Biochemist: The target is regulatory protein zeste from Macrosiphum euphorbiae, possibly a single domain of it: MSCEKRKKSQSVTNDQKTAMVDFLNNHSDLLKGKHSATFTKHIAAKQWQELTDLLNSIPGPIKYWKAWRRVRTNKLKFILKRIFMIDEIGNDDI

The starting nanobody, numbered sequentially along its chain, is: EVQLQASGGGLVQPGGSLRLSCAASGIVSSISTMSWYRQAPGKQREVVATISNSGRTNYQDSVEGRFTISRDMAKNTVYLQMNSLKPEDTAVYFCNARLSRRPYKLYWGQGTQVTVSS

This is the structural model for those sequences.
Amino acid sequence: MSCEKRKKSQSVTNDQKTAMVDFLNNHSDLLKGKHSATFTKHIAAKQWQELTDLLNSIPGPIKYWKAWRRVRTNKLKFILKRIFMIDEIGNDDI
Amino acid sequence: EVQLQASGGGLVQPGGSLRLSCAASGIVSSISTMSWYRQAPGKQREVVATISNSGRTNYQDSVEGRFTISRDMAKNTVYLQMNSLKPEDTAVYFCNARLSRRPYKLYWGQGTQVTVSS
């Protein structure tokens, strides 16, 4: 019986979650998701691209940047709120 | 701390093949993953293929079955065999390495141009 590699990688791995938390610790403006005079749409997009490249390099699902943003908001919401002691995660603009 | 040198790009007709190489030097013992990314003009850089130091591979859907990533551990070199090339594969291809320890970051090589055109 041959071992076929036809798996469906559905779940974000723990290593990907750990890397996301570590990245956001050093880029806290991405936690808020709101633009400002010093955290513009262009800066946010560049940081999301950097994070996306990092996460897609780790074994696990490959996602584009908006899908990774949803992971932050939907899957890591409570962990990030507790770790960073904040009330609000990601009310991101377009 | 890690230096990467990519090579092997060029001009090829649709349906053709190319093999990219990326040699790593410096402190290579802590590399956990080597990868190929590409960036077409006016587009965001995207992952193409990854290979871990255990040999686990992953591919972007659009290249799976056509591209093969492999690694020569003795030479600290990663390869991307690109078959059945299409015009939409035209891009600058970059290799990178990720270390197994914090901070989790990517070390990037210089790009190599791949152009698929009749």

Structural biologist: Every structure and binding outcome here is computed rather than measured.

Biochemist: The first trial mutates the binder's Thr33 to Ser in CDR1, where threonine grazes the target's Ser57 and Pro59. How does the variant bind?

Structural biologist: It is predicted to bind more weakly, so the starting design remains our template, the best so far. Serine gains a hydrogen bond to the backbone of target Ser57, which apparently doesn't compensate for losing the methyl group.

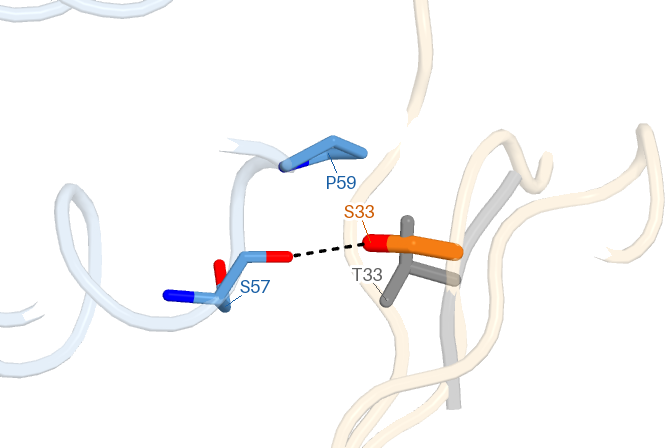
Thr33 to Ser near target Ser57 and Pro59, with the old side chain gray, the new one orange and target residues blue. In every panel, a dashed line is a polar contact in that particular model; some don't hold up in repeat predictions, and the text doesn't count them.

Biochemist: Next is Lys105 to Ser in CDR3, where lysine brushes target Leu54. Is binding up, down or flat?

Structural biologist: Up, in the prediction, making this the template. Serine also just brushes Leu54, but its neighbors adjust: binder Arg102, Pro103 and Tyr104 now rest against target Thr18, Asp22 and Ile58, respectively. Tyr104 leaves Asp22, and binder Arg98 loses its hydrogen bond to target Ser57. The smaller residue may let the loop settle better.

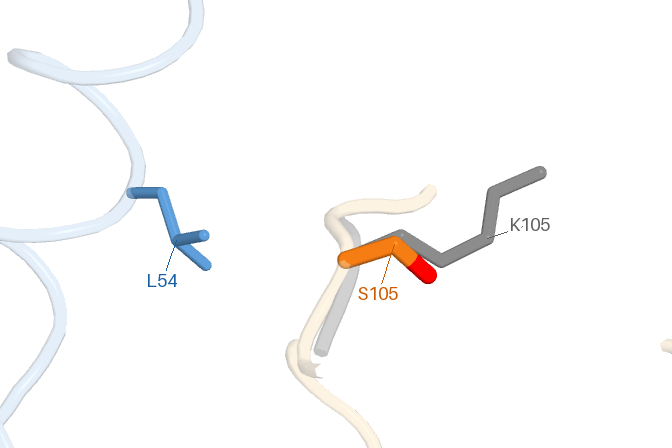
Lys105 to Ser beside target Leu54.

Biochemist: Arg102 in CDR3 lies against target Thr18 and forms a salt bridge with Asp22. Which binds more tightly, Arg102 to Tyr or the template?

Structural biologist: The template, by a wide predicted margin. The variant has no reliable placement on the target, probably because tyrosine cannot supply a positive charge for Asp22.

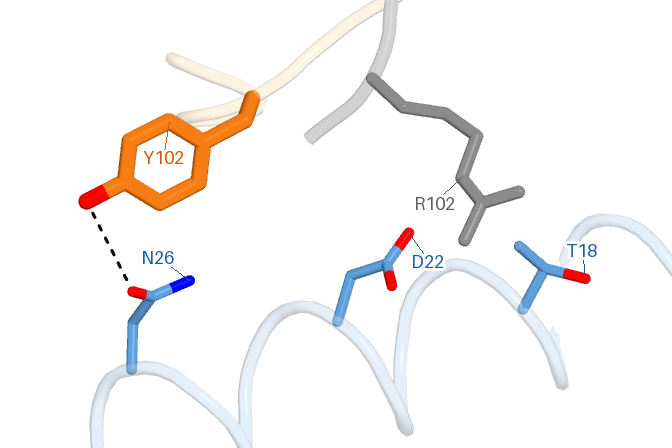
Arg102 to Tyr with target Thr18, Asp22 and Asn26.

Biochemist: How does Arg102 to Gly compare, removing the side chain that meets target Thr18 and Asp22?

Structural biologist: Predicted binding is far weaker, again without a dependable pose. Large and tiny replacements both fare badly, which points to the lost salt bridge more than to crowding.

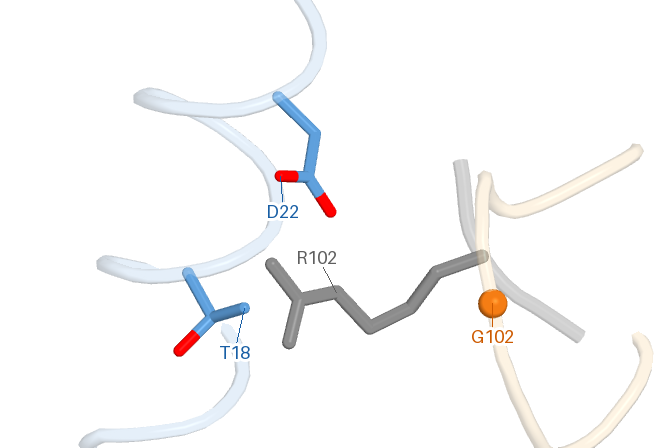
Arg102 to Gly with target Thr18 and Asp22.

Biochemist: Now Thr57 to Tyr in CDR2, with Tyr104 to Leu in CDR3. The threonine has no lasting contact, while Tyr104 leans on target Ala19, Leu54 and Ile58. Which way does binding move?

Structural biologist: Down, as modelled. Binder Tyr57 finds no steady partner, and Leu104 keeps Ala19 and Leu54 but misses Ile58. Binder Arg98 regains its hydrogen bond, while Arg102 and Pro103 lose their packing on target Thr18 and Asp22. Looser CDR3 packing may be responsible, though neither mutation is isolated.

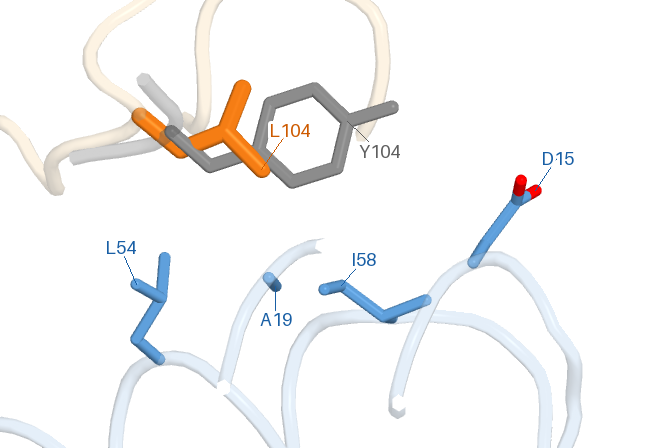
Tyr104 to Leu with target Asp15, Ala19, Leu54 and Ile58.

Biochemist: Take Tyr59 to Asn in CDR2, with Arg102 to Asn. The tyrosine skims target Ile62, and the arginine meets Thr18 and Asp22. Is the variant or the template tighter?

Structural biologist: The template is predicted to be much tighter. The variant cannot be placed with confidence. Asparagine is polar but short and uncharged, so losing the salt bridge could suffice, leaving the effect of binder Asn59 unknown.

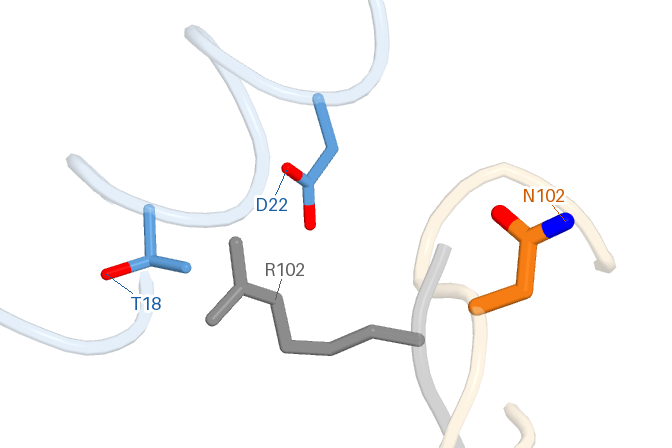
Arg102 to Asn with target Thr18 and Asp22.

Biochemist: This trial combines Arg56 to Pro in CDR2 with Leu99 to Gly and Tyr104 to Gln in CDR3. Only the tyrosine has steady contacts, with target Ala19, Leu54 and Ile58. How does it bind?

Structural biologist: More tightly, by prediction, and all three mutations enter the template. Pro56 and Gly99 make no lasting contact, and Gln104 only grazes the tyrosine's partners. Binder Arg98 recovers its hydrogen bond to target Ser57, while Pro103 leaves target Asp22. Proline and glycine could alter loop shape, but no single mutation can take the credit.

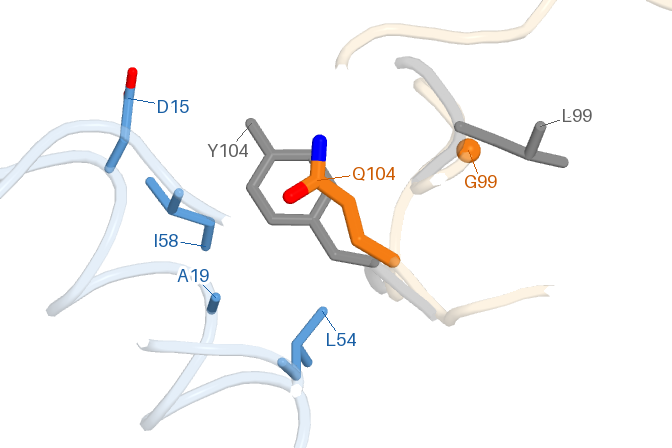
Tyr104 to Gln and Leu99 to Gly with target Asp15, Ala19, Leu54 and Ile58.

Biochemist: What about Ser54 to Asp, at a CDR2 position without steady target contact? Up, down or flat?

Structural biologist: Essentially flat in the calculation, so the template keeps serine. Aspartate finds no partner either, and its charge is probably too distant to matter.

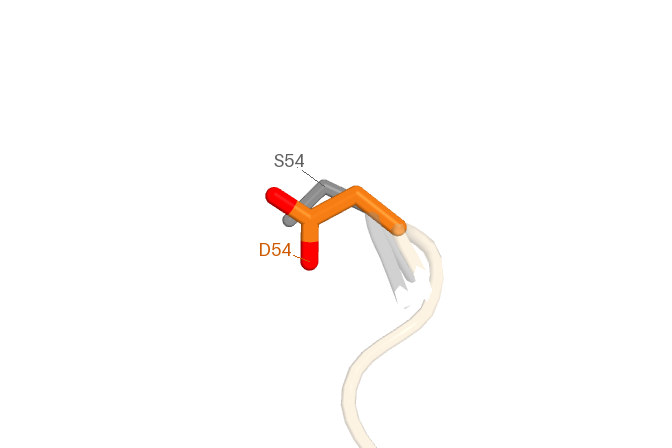
Ser54 to Asp, with no target residue close enough to draw.

Biochemist: Then comes Thr33 to Gly, at the light contact with target Ser57 and Pro59. Which is tighter, variant or template?

Structural biologist: The template, with a large predicted lead. Glycine makes no steady contact, the binder shifts, and its framework Arg45 loses a backbone hydrogen bond to target Gln49. Threonine may help seat the binder in this background.

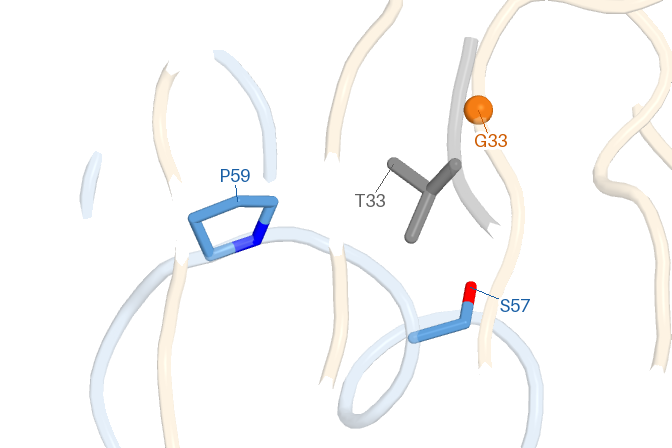
Thr33 to Gly with target Ser57 and Pro59.

Biochemist: Gln104 lightly touches target Ala19, Leu54 and Ile58. How does Gln104 to Thr compare?

Structural biologist: It is expected to bind far more weakly. Threonine packs against Leu54 alone, and binder Arg98 adds packing on target Ser57. Branching next to the backbone might disturb the loop, but the contacts don't explain so large a drop.

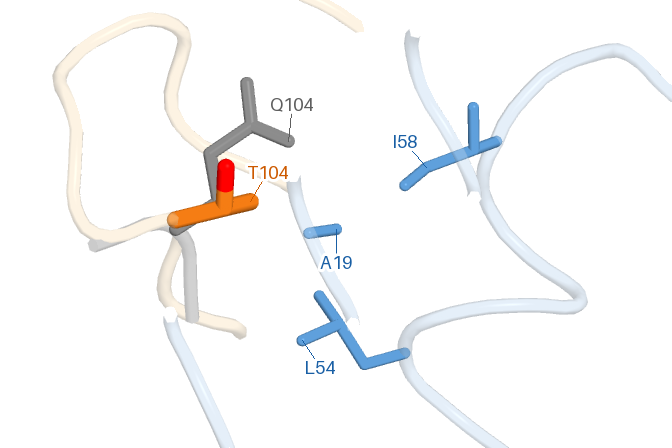
Gln104 to Thr with target Ala19, Leu54 and Ile58.

Biochemist: Now Pro56 to Ile, Gln104 to Tyr and Ser105 to Lys. Proline has no steady contact, glutamine grazes target Ala19, Leu54 and Ile58, and serine grazes Leu54. Which direction?

Structural biologist: Down, computationally. Tyr104 hydrogen-bonds to target Asp15 and packs against it, Ala19 and Ile58, while binder Asn58 gains contact with target Ile62. Ile56 and Lys105 have no steady partners. The added contacts don't account for the loss, though restoring lysine may undo the earlier benefit of Ser105.

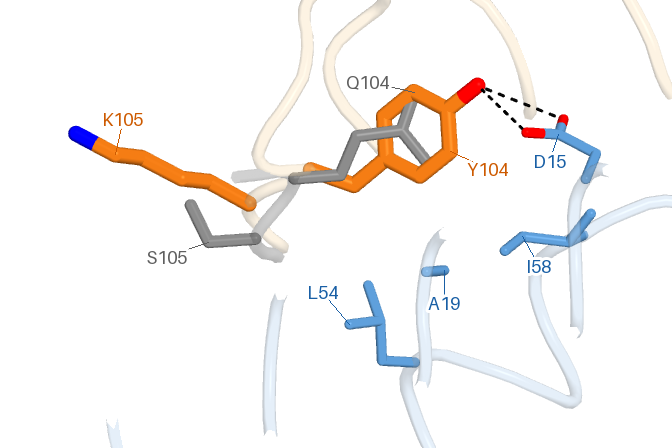
Gln104 to Tyr and Ser105 to Lys with target Asp15, Ala19, Leu54 and Ile58.

Biochemist: Consider Thr50 to Val in CDR2 and Arg98 to Lys in CDR3. Thr50 rests on target Ser57; Arg98 hydrogen-bonds to that serine and lies against Leu54 and Ile58. Which binds better, variant or template?

Structural biologist: The template, by far, in the predictions. Both replacements keep the packing, but Lys98 lacks the hydrogen bond. Binder Thr33 gains one to the Ser57 backbone, and binder Arg45 loses its bond to target Gln49. Positive charge may not substitute for arginine's broad hydrogen-bonding group, although Val50 could share the blame.

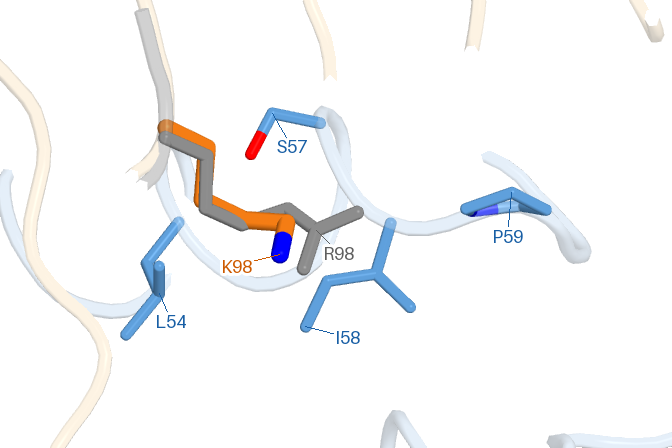
Arg98 to Lys with target Leu54, Ser57, Ile58 and Pro59.

Biochemist: How does Thr33 to Ile with Arg98 to Gly fare? Threonine skims target Ser57 and Pro59, and arginine engages Leu54, Ser57 and Ile58.

Structural biologist: Predicted binding is much weaker, with no trustworthy pose. Glycine can provide neither arginine's packing nor its hydrogen bonding, a plausible cause, but Ile33 may contribute.

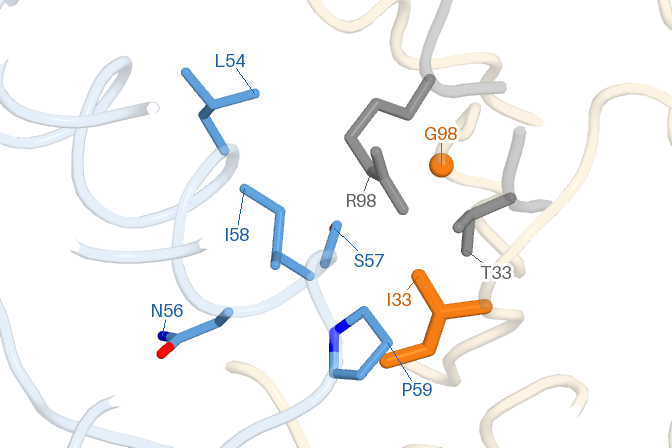
Thr33 to Ile and Arg98 to Gly with target Leu54, Asn56, Ser57, Ile58 and Pro59.

Biochemist: Next is Ser32 to Ala in CDR1, where serine has no lasting target contact. Up, down or flat?

Structural biologist: About flat, as computed, and the template stays. Alanine also remains clear of the target, so the hydroxyl seems dispensable.

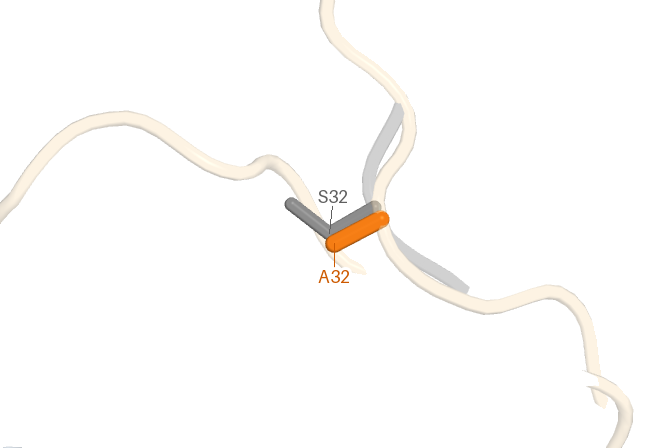
Ser32 to Ala, with no target residue near enough to show.

Biochemist: This trial pairs Thr33 to Gly with Ser35 to Gly in CDR1. Both original residues brush target Ser57, and threonine also brushes Pro59. Is the variant or the template tighter?

Structural biologist: The variant is predicted to be tighter and becomes the template. Neither glycine makes steady contact, but binder Arg98 now also packs on Ser57 and hydrogen-bonds to its backbone. Gly33 alone is strongly unfavorable, so Gly35 turns the result around in that background. Together they may give the arginine room to approach more closely.

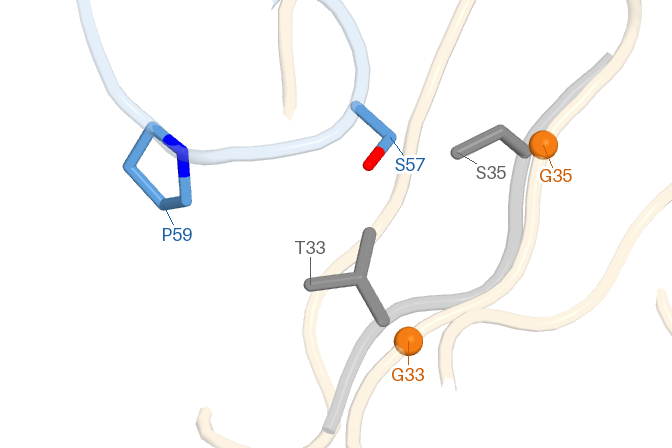
Thr33 to Gly and Ser35 to Gly with target Ser57 and Pro59.

Biochemist: Arg98 now lies across target Leu54, Ser57 and Ile58, hydrogen-bonding to the serine's side chain and backbone. How does Arg98 to Tyr bind?

Structural biologist: More weakly than the template, by prediction. Tyrosine preserves the packing but not the hydrogen bonds, although binder Tyr37 gains one to Ser57. As with lysine, covering this patch appears insufficient without arginine's polar contacts.

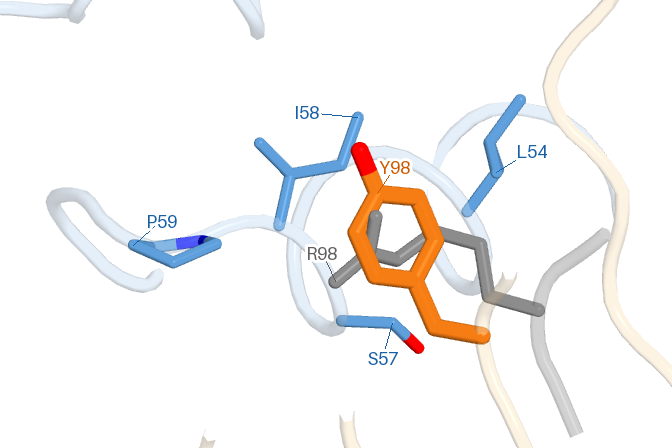
Arg98 to Tyr with target Leu54, Ser57, Ile58 and Pro59.

Biochemist: Now Arg102 to Tyr with Leu106 to Trp, both in CDR3. Arginine meets target Thr18 and Asp22, and leucine sits against Asp53 and Leu54. Where does binding go?

Structural biologist: Sharply down in the model, with no reliable pose. Tyr102 alone does the same in an earlier template, so the missing salt bridge probably suffices, and Trp106 can't be judged separately.

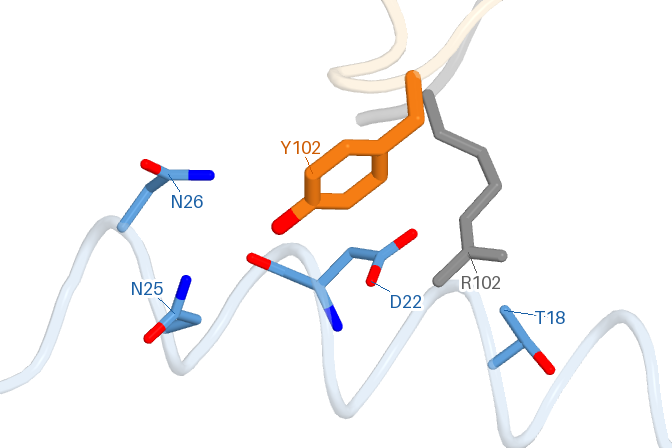
Arg102 to Tyr, overlaid on the earlier design's pose, with target Thr18, Asp22, Asn25 and Asn26.

Biochemist: Take Arg98 to Asn, Ser105 to Asn and Leu106 to Tyr. All three original residues touch target Leu54, serine only lightly; arginine also engages Ser57 and Ile58, and leucine Asp53. Which is tighter, variant or template?

Structural biologist: The template, by a large computed margin. The variant has no convincing placement. Asn98 is probably too short to reproduce arginine's contacts, though the other mutations may add to the loss.

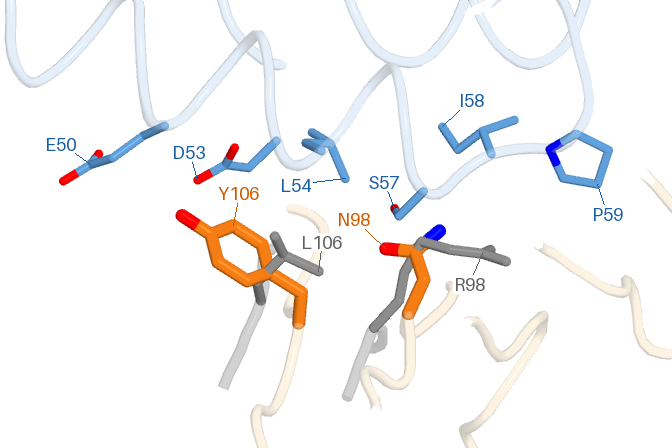
Arg98 to Asn and Leu106 to Tyr with target Glu50, Asp53, Leu54, Ser57, Ile58 and Pro59.

Biochemist: Which design is best overall?

Structural biologist: The template carrying Gly33, Gly35, Pro56, Gly99, Gln104 and Ser105. Its modelled interface is confident, and its predicted binding is far better than the starting design's: EVQLQASGGGLVQPGGSLRLSCAASGIVSSISGMGWYRQAPGKQREVVATISNSGPTNYQDSVEGRFTISRDMAKNTVYLQMNSLKPEDTAVYFCNARGSRRPQSLYWGQGTQVTVSS

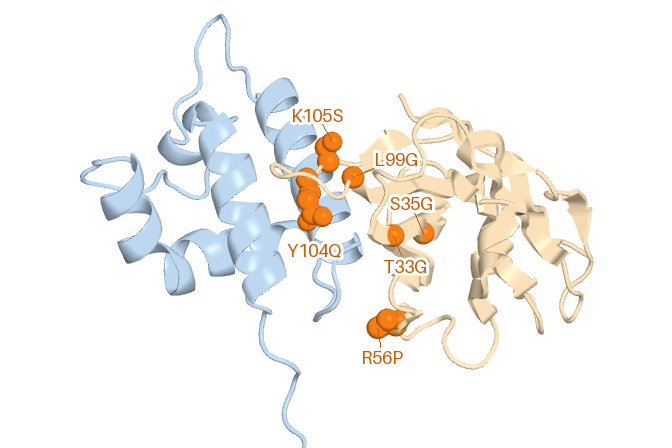
The final complex, with the target pale blue, the binder pale orange and side chains that differ from the start as orange spheres.

Biochemist: What does this target want from a binder?

Structural biologist: The predictions favor two CDR3 arginines: Arg102 to pair with target Asp22 and rest on Thr18, and Arg98 to cover target Leu54 and Ile58 while hydrogen-bonding to Ser57. Every variant replacing either is predicted to bind more weakly.

The framework supplies support, although these positions go unvaried. Binder Arg45 forms a salt bridge with target Asp53, the aromatic Tyr37 and Trp108 pack against that aspartate, and Tyr37 hydrogen-bonds to the target backbone. Hydrophobic Val47 meets target Asn56 and Ile62. In the loops, binder Leu106 covers target Asp53 and Leu54, and polar Asn58 bonds to the backbone of target Gly60 and touches Ile62.

Around these anchors, the predictions favor serine over lysine at binder position 105, glycines at 33 and 35 together, and Gln104 in combination with Pro56 and Gly99. They argue against Thr104, against shrinking Thr33 on its own, and against assuming that an added contact improves predicted binding.